# Recognition of a DUF6634 Family Protein by a Nanobody

A proline in a loop marked one end of the site studied on this DUF6634 family protein from Bradyrhizobium. From there the site ran across strands rich in threonine and aliphatic residues to a helical segment.

Target sequence: MLTRFFRFLDPTLISPDLAPRLRRLADDCEQLKAHGIVTPQMLRNAPLLEAWTPALTPEGLHLVGRAFGHPVHGDRTVMTSQLWWADPEGQWMRSLSRFYRLGSPINVDDLRGPGATVH

Starting nanobody sequence: QVQLVESGGGLVQAGASLRLSCAASGSIEGIYVVVSGWYRQAPGKQRELVAAIVAFTGTTNYADSVKGRFTISRDRAKNMVYLQMNSLKPEDTAVYYCNFLYVDKGRVGASWGQGTQVTVSS

Co-folded model of the target and the binder:
């Protein structure tokens, strides 16, 4: 069955915060359709993701990068939930869980910078 | 979880070529590689990036000092990363380390190899 190959499909693993995350995503969808842009107010509390790069898993497309101001993880290297929307100008993206402000994508300086050790 | 082993180093004369290999082993089920890279460290110096490759896009980055001479490549099926080093110079003398940035069950992890020595004589 599918859940043997893709454990994330197992309904017994639905987290308690999934439904409220989906409702917030739907609200943001309506705002984007109505206004065509993401306002600065919508991004005010969004964590900043630096040195980011895309990562593909069976769940979908994600970003991996250094997060600053993240409500759950604080300041560290994280993988986002699956992406839903991205700013055509590259300043933000929306995962299932929240907006992120985007800094620079991964580059040589980010790989050589202090605190590059990850565990 | 992920163990990396470098190979292919050695002593060569200036102008020669070497190919470094980095093999991932151990429990790799459910591991998704995000970035692979080669770093080097000369005695008394800080470790520096040599080359990196983003797994999803195939995008490569090189240090200016090796651009045009070194090529990073990846074999996804075997979880191998290679560094082809051409036109070697004495300045390339260092211990070379590979690094994998990966995702394991939603968590970001990183692994380093133990290093392989490259010595380039003039």
């Amino acid at each position: 069955m599918l859940t043997r190959f893709f454990r994330f499909l197992d309904p017994t693993l639905i987290s308690p915060d999934l439904a409220p995350r989906l409702r917030r995503l739907a609200d943001d969808c309506e705002q984007l359709k109505a206004h065509g842009i993401v306002t600065p107010q919508m991004l005010r509390n969004a964590p900043l993701l630096e040195a980011w790069t895309p990562a593909l898993t069976p769940e979908g497309l994600h970003l991996v990068g250094r997060a600053f101001g993240h409500p759950v993880h604080g300041d560290r290297t994280v993988m986002t939930s699956q992406l839903w929307w991205a700013d055509p100008e590259g300043q933000w993206m929306r995962s299932l869980s929240r907006f992120y402000r985007l800094g620079s994508p991964i580059n040589v300086d980010d790989l050589r910078g202090p605190g590059a050790t990850v565990h | 979880q992920v163990q990396l082993v470098e190979s292919g180093g050695g002593l060569v004369q200036a102008g020669a070529s070497l190919r470094l290999s980095c093999a991932a082993s151990g429990s790799i089920e459910g591991i998704y590689v995000v970035v692979s890279g080669w770093y080097r460290q000369a005695p008394g110096k800080q470790r520096e990036l040599v080359a990196a490759i983003v797994a999803f896009t195939g995008t490569t980055n090189y240090a200016d000092s090796v651009k045009g001479r070194f090529t990073i490549s990846r074999d996804r099926a075997k979880n191998m990363v290679y560094l082809q080093m051409n036109s070697l110079k004495p300045e390339d003398t260092a211990v070379y380390y590979c690094n994998f940035l990966y995702v394991d069950k939603g968590r970001v992890g990183a692994s380093w190899g133990q290093g392989t020595q490259v010595t380039v004589s003039s």

All structures were models, and computation rather than experiment decided whether a mutation strengthened, weakened or maintained binding. Numbering runs sequentially along each chain, with no antibody scheme. Both chains began with a valine at position 108.

1. The Y32H variant was predicted to bind less well than the starting design. Tyr32, in the binder's CDR1, had rested against the target's Thr57 and Pro58, and aromatic faces often stack well on proline. With the smaller, more polar histidine, the complex could not be modelled reliably. Tyrosine stayed.

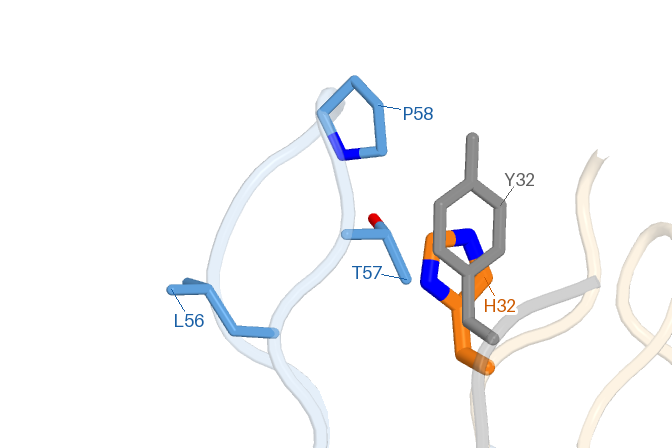
Y32H near the target's Leu56, Thr57 and Pro58, with the old side chain gray, the new one orange and target residues blue. Each close-up shows one of several predicted models, with close polar atoms joined by dashes; the text goes by what most predictions agree on, which may be fewer bonds.

2. V35I, also in CDR1, seemed favorable to binding in the model. Valine had only grazed the target's Thr53 and Ile106, whereas isoleucine packed against Thr53. The extra carbon probably filled a gap, although the binder's framework Tyr39 lost contact with the target's Leu111. This became the best design so far.

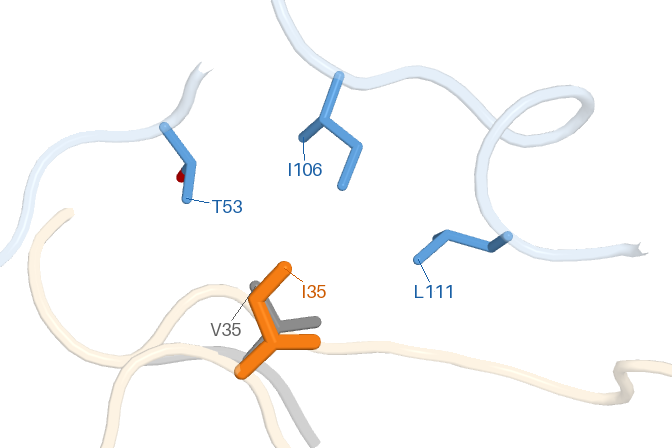
V35I with the target's Thr53, Ile106 and Leu111.

3. With Y32K, the binder was predicted to hold the target far less tightly. No dependable pose emerged. A flexible, charged chain was presumably a poor substitute for a flat ring over the target's uncharged Thr57 and Pro58, and the mutation was dropped.

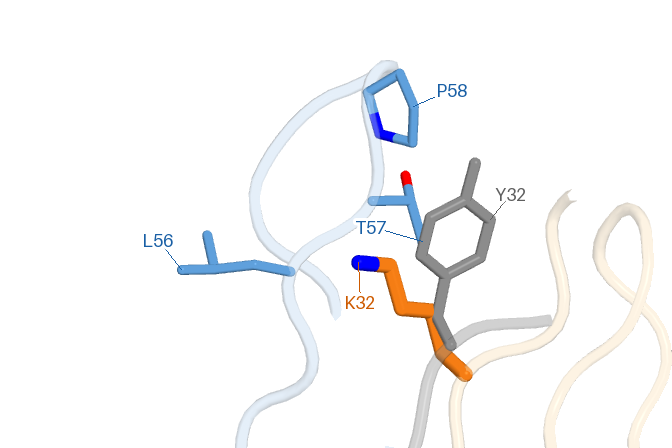
Y32K with the target's Leu56, Thr57 and Pro58.

4. For V108S, computed binding was much lower. The binder's Val108, in CDR3, had lain against Thr77 and Val78 on a target strand, and the serine variant could not be placed with confidence. A small hydroxyl side chain probably gave up needed nonpolar surface, so valine was retained.

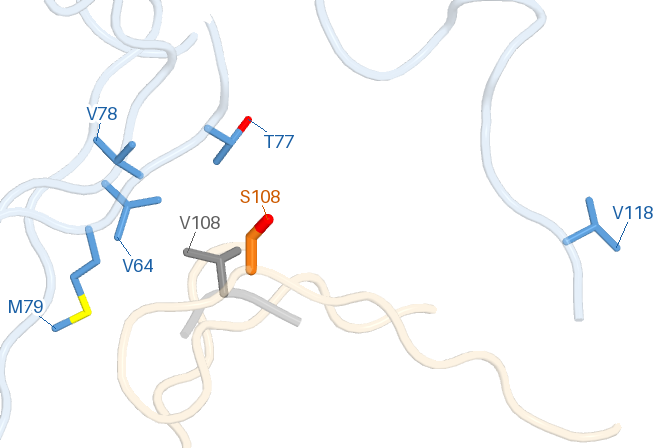
The binder's V108S with the target's Val64, Thr77, Val78, Met79 and Val118.

5. The F56V variant, altered in CDR2, was predicted to be an improved binder. Phenylalanine had touched the target's Pro54, Leu56 and Leu61; valine kept Pro54 and Leu56, and the pose shifted. The binder's Ile35 and Ala52 now packed on the target's Val108, whose backbone formed a hydrogen bond with the binder's Tyr39. Meanwhile, binder Val34 left target Val64, and binder Leu49 left target Leu111. Removing the ring may have let the nanobody settle better against the helix. This became the best design so far.

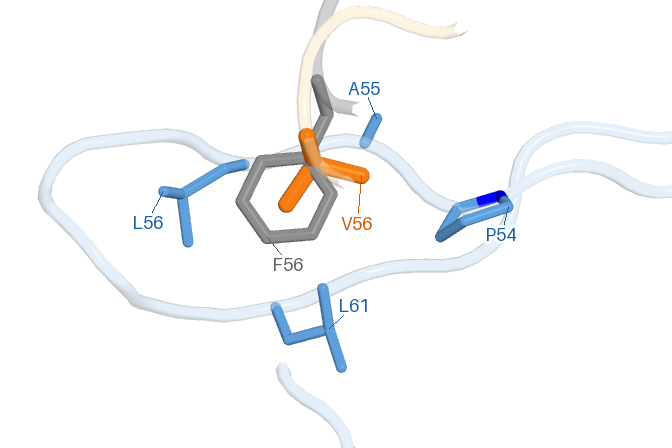
F56V with the target's Pro54, Ala55, Leu56 and Leu61.

6. Y32S was computed to be detrimental. The binder's new serine formed a hydrogen bond with the backbone of the target's Leu56, but the packing on Thr57 and Pro58 was gone. The bond apparently did not compensate for the missing ring, and the mutation was discarded.

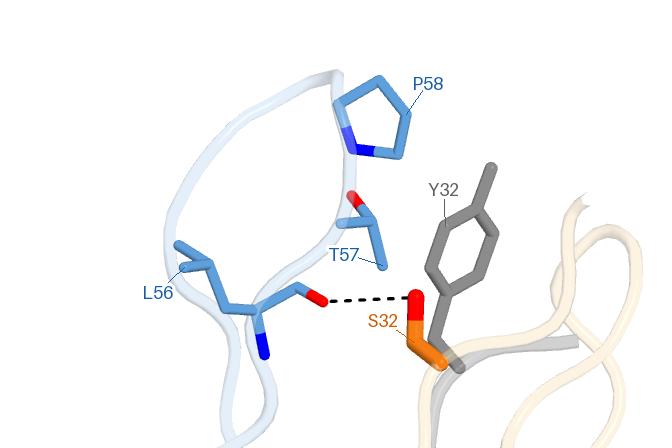
Y32S with the target's Leu56, Thr57 and Pro58.

7. K105S, placed in the best design so far, seemed inconsequential for predicted binding. Neither side chain at this CDR3 position made lasting contact with the target, which probably explains why losing the charge mattered little. Lysine remained.

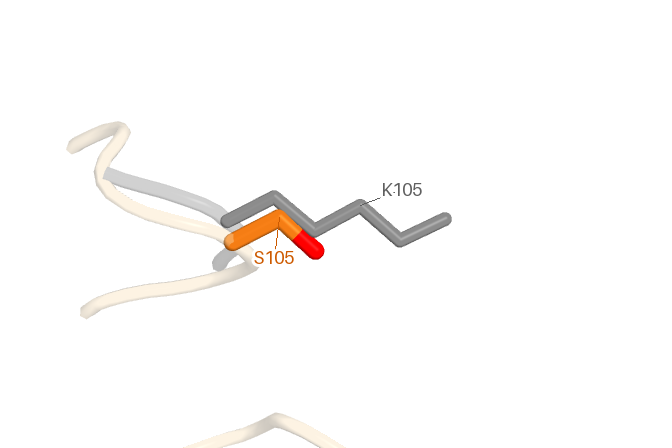
K105S, with no target residue close enough to be drawn.

8. With I35L, the modelled binder appeared to hold the target about as tightly. Isoleucine had packed on the target's Thr53, Ile106 and Val108, while leucine only brushed Ile106 and Leu111. The pose shifted: the binder's Tyr39 moved its hydrogen bond to the backbone of target Leu111, and Ala52 left target Val108, but Val34 and Leu49 regained target Val64 and Leu111, respectively. Gains and losses seemed to balance, and isoleucine was kept.

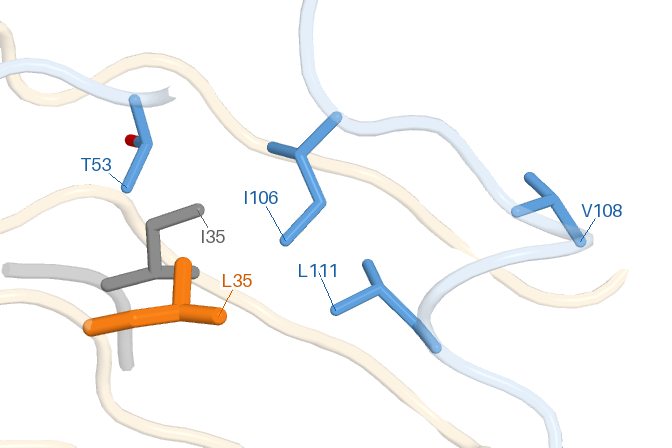
I35L with the target's Thr53, Ile106, Val108 and Leu111.

9. For G106L, predicted binding was lower. The CDR3 glycine had lightly touched the target's Met79, yet the larger leucine found no stable contact. The target's Val108 also lost its packing with binder Ile35 and its hydrogen bond with binder Tyr39. The loop may have needed glycine's backbone freedom, and glycine stayed.

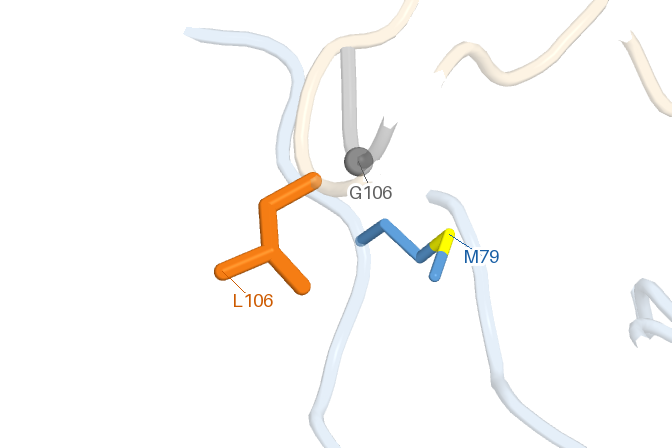
The binder's G106L with the target's Met79.

10. The V54I variant was computed to be a roughly equivalent binder. The CDR2 valine had skimmed the target's Thr53, and isoleucine added only a glancing contact with Ile106. The pose shifted, and binder Ile35 lost the target's Val108. The added carbon seemed to bring little net benefit and was not carried forward.

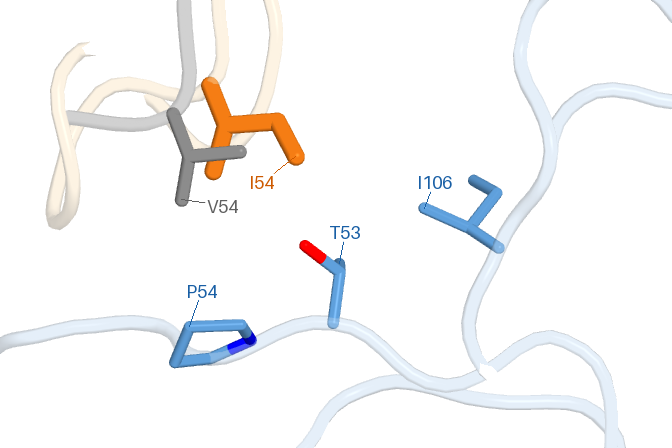
V54I with the target's Thr53, Pro54 and Ile106.

11. I35E and N61D, made together, were predicted to be strongly detrimental. The binder's Ile35 had contacted the target's Thr53, Ile106 and Val108, and its CDR2 Asn61 had also rested on that valine. The variant gave no trustworthy pose. Carboxylates are costly to bury against nonpolar groups, a plausible cause, though neither mutation could be blamed individually. Both were dropped.

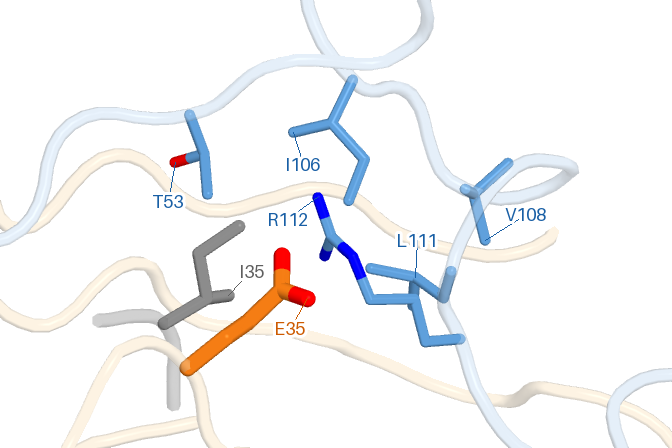
I35E with the target's Thr53, Ile106, Val108, Leu111 and Arg112.

12. I35K seemed unfavorable to binding in the model. Lysine packed on the target's Ile106 and Leu111 but gave up Thr53 and Val108. In the shifted pose, binder Val34 and Leu49 recovered their earlier partners and Tyr39 touched target Gly113, while the target's Val108 lost the Tyr39 hydrogen bond and the Ala52 contact. Because leucine had been tolerated with a similar rearrangement, the charge was a likely culprit. Isoleucine remained.

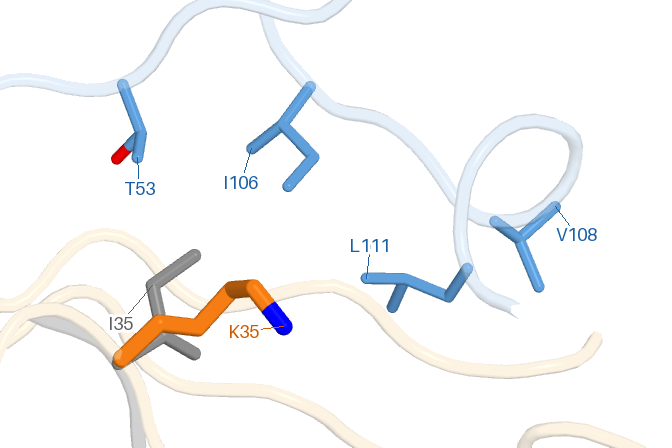
I35K with the target's Thr53, Ile106, Val108 and Leu111.

13. With Y32V, the binder was expected to bind far less tightly. Valine kept the target's Thr57 but not Pro58, and the neighboring binder Val34 lost target Ala55. Nonpolar character alone was apparently insufficient here without tyrosine's reach and broad face. The mutation was discarded.

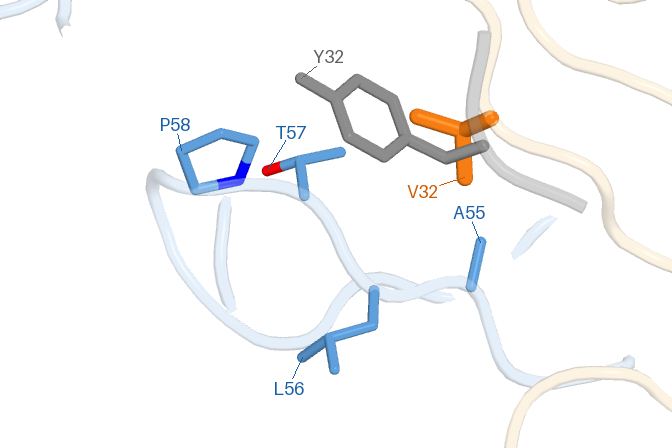
Y32V with the target's Ala55, Leu56, Thr57 and Pro58.

14. For S36V, computed binding was essentially steady. Neither residue at this CDR1 position engaged the target consistently. The contacts of binder Ile35 and Tyr39 with the target's Val108 disappeared without evident cost, so their loss alone probably did not explain step 9. Serine was kept.

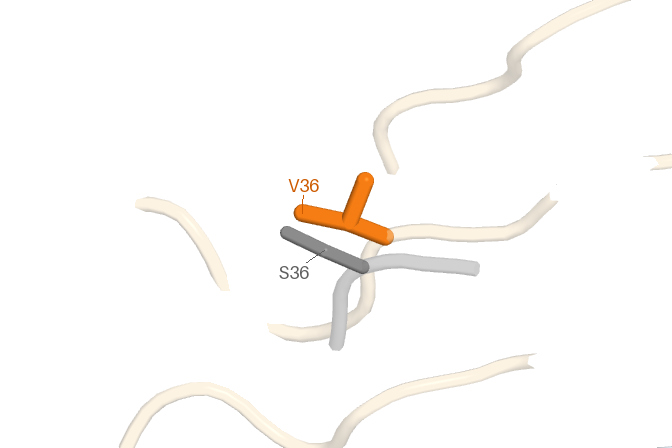
S36V, with no target residue close enough to be drawn.

15. The variant combining I28L and A110Q was predicted to be an improved binder. Position 28, in CDR1, had no persistent target contact before or after. In CDR3, Ala110 had likewise had none at this stage, and glutamine merely grazed the target's Leu111. These contacts did not explain the gain, and neither mutation was tested alone. Both were kept.

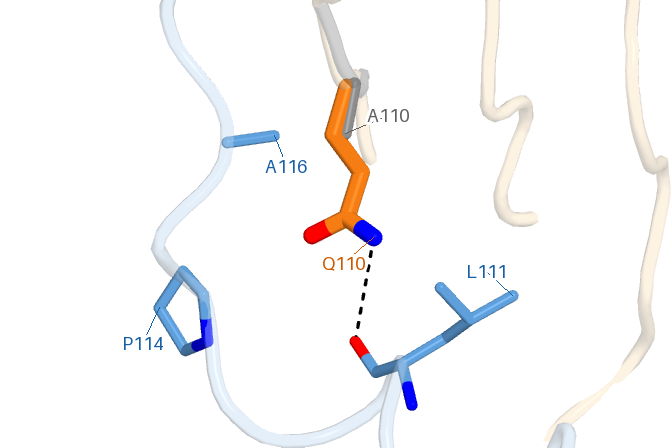
A110Q with the target's Leu111, Pro114 and Ala116.

The best design overall carried I28L, V35I, F56V and A110Q. It was predicted to bind far better than the starting nanobody, with moderate confidence in the modelled interface.

Final sequence: QVQLVESGGGLVQAGASLRLSCAASGSLEGIYVVISGWYRQAPGKQRELVAAIVAVTGTTNYADSVKGRFTISRDRAKNMVYLQMNSLKPEDTAVYYCNFLYVDKGRVGQSWGQGTQVTVSS

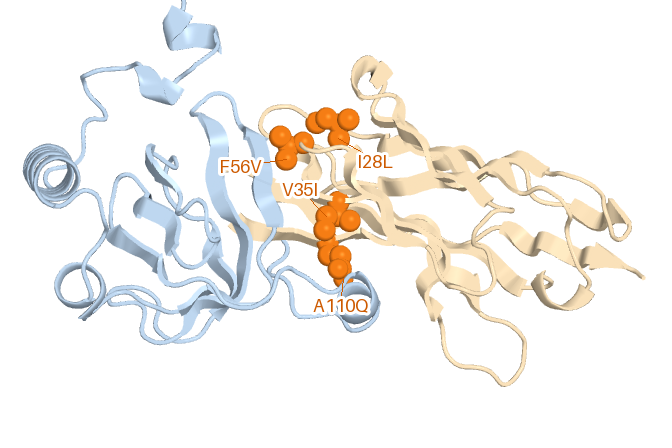
The final complex, with the target pale blue, the binder pale orange and side chains that differ from the start as orange spheres.

For this target, the predictions favored a largely nonpolar binding surface with well-matched side chains. They favored tyrosine at binder position 32, over the target's Thr57 and Pro58; a branched aliphatic residue at 35, facing Thr53, Ile106, Val108 and Leu111; and valine rather than phenylalanine at 56, beside Pro54 and Leu56. In CDR3, they favored glycine at 106 and valine at 108, the latter ending against the target's Val64 and Thr77. The binder's framework Tyr39, Leu49 and Trp112 also engaged the target's helix, though they were never varied. Nor was binder Arg107, which lay near the like-charged target Arg76. The predictions argued against losing the tyrosine at binder position 32, putting serine at 108 or leucine at 106, and bringing charge into the nonpolar patch around position 35.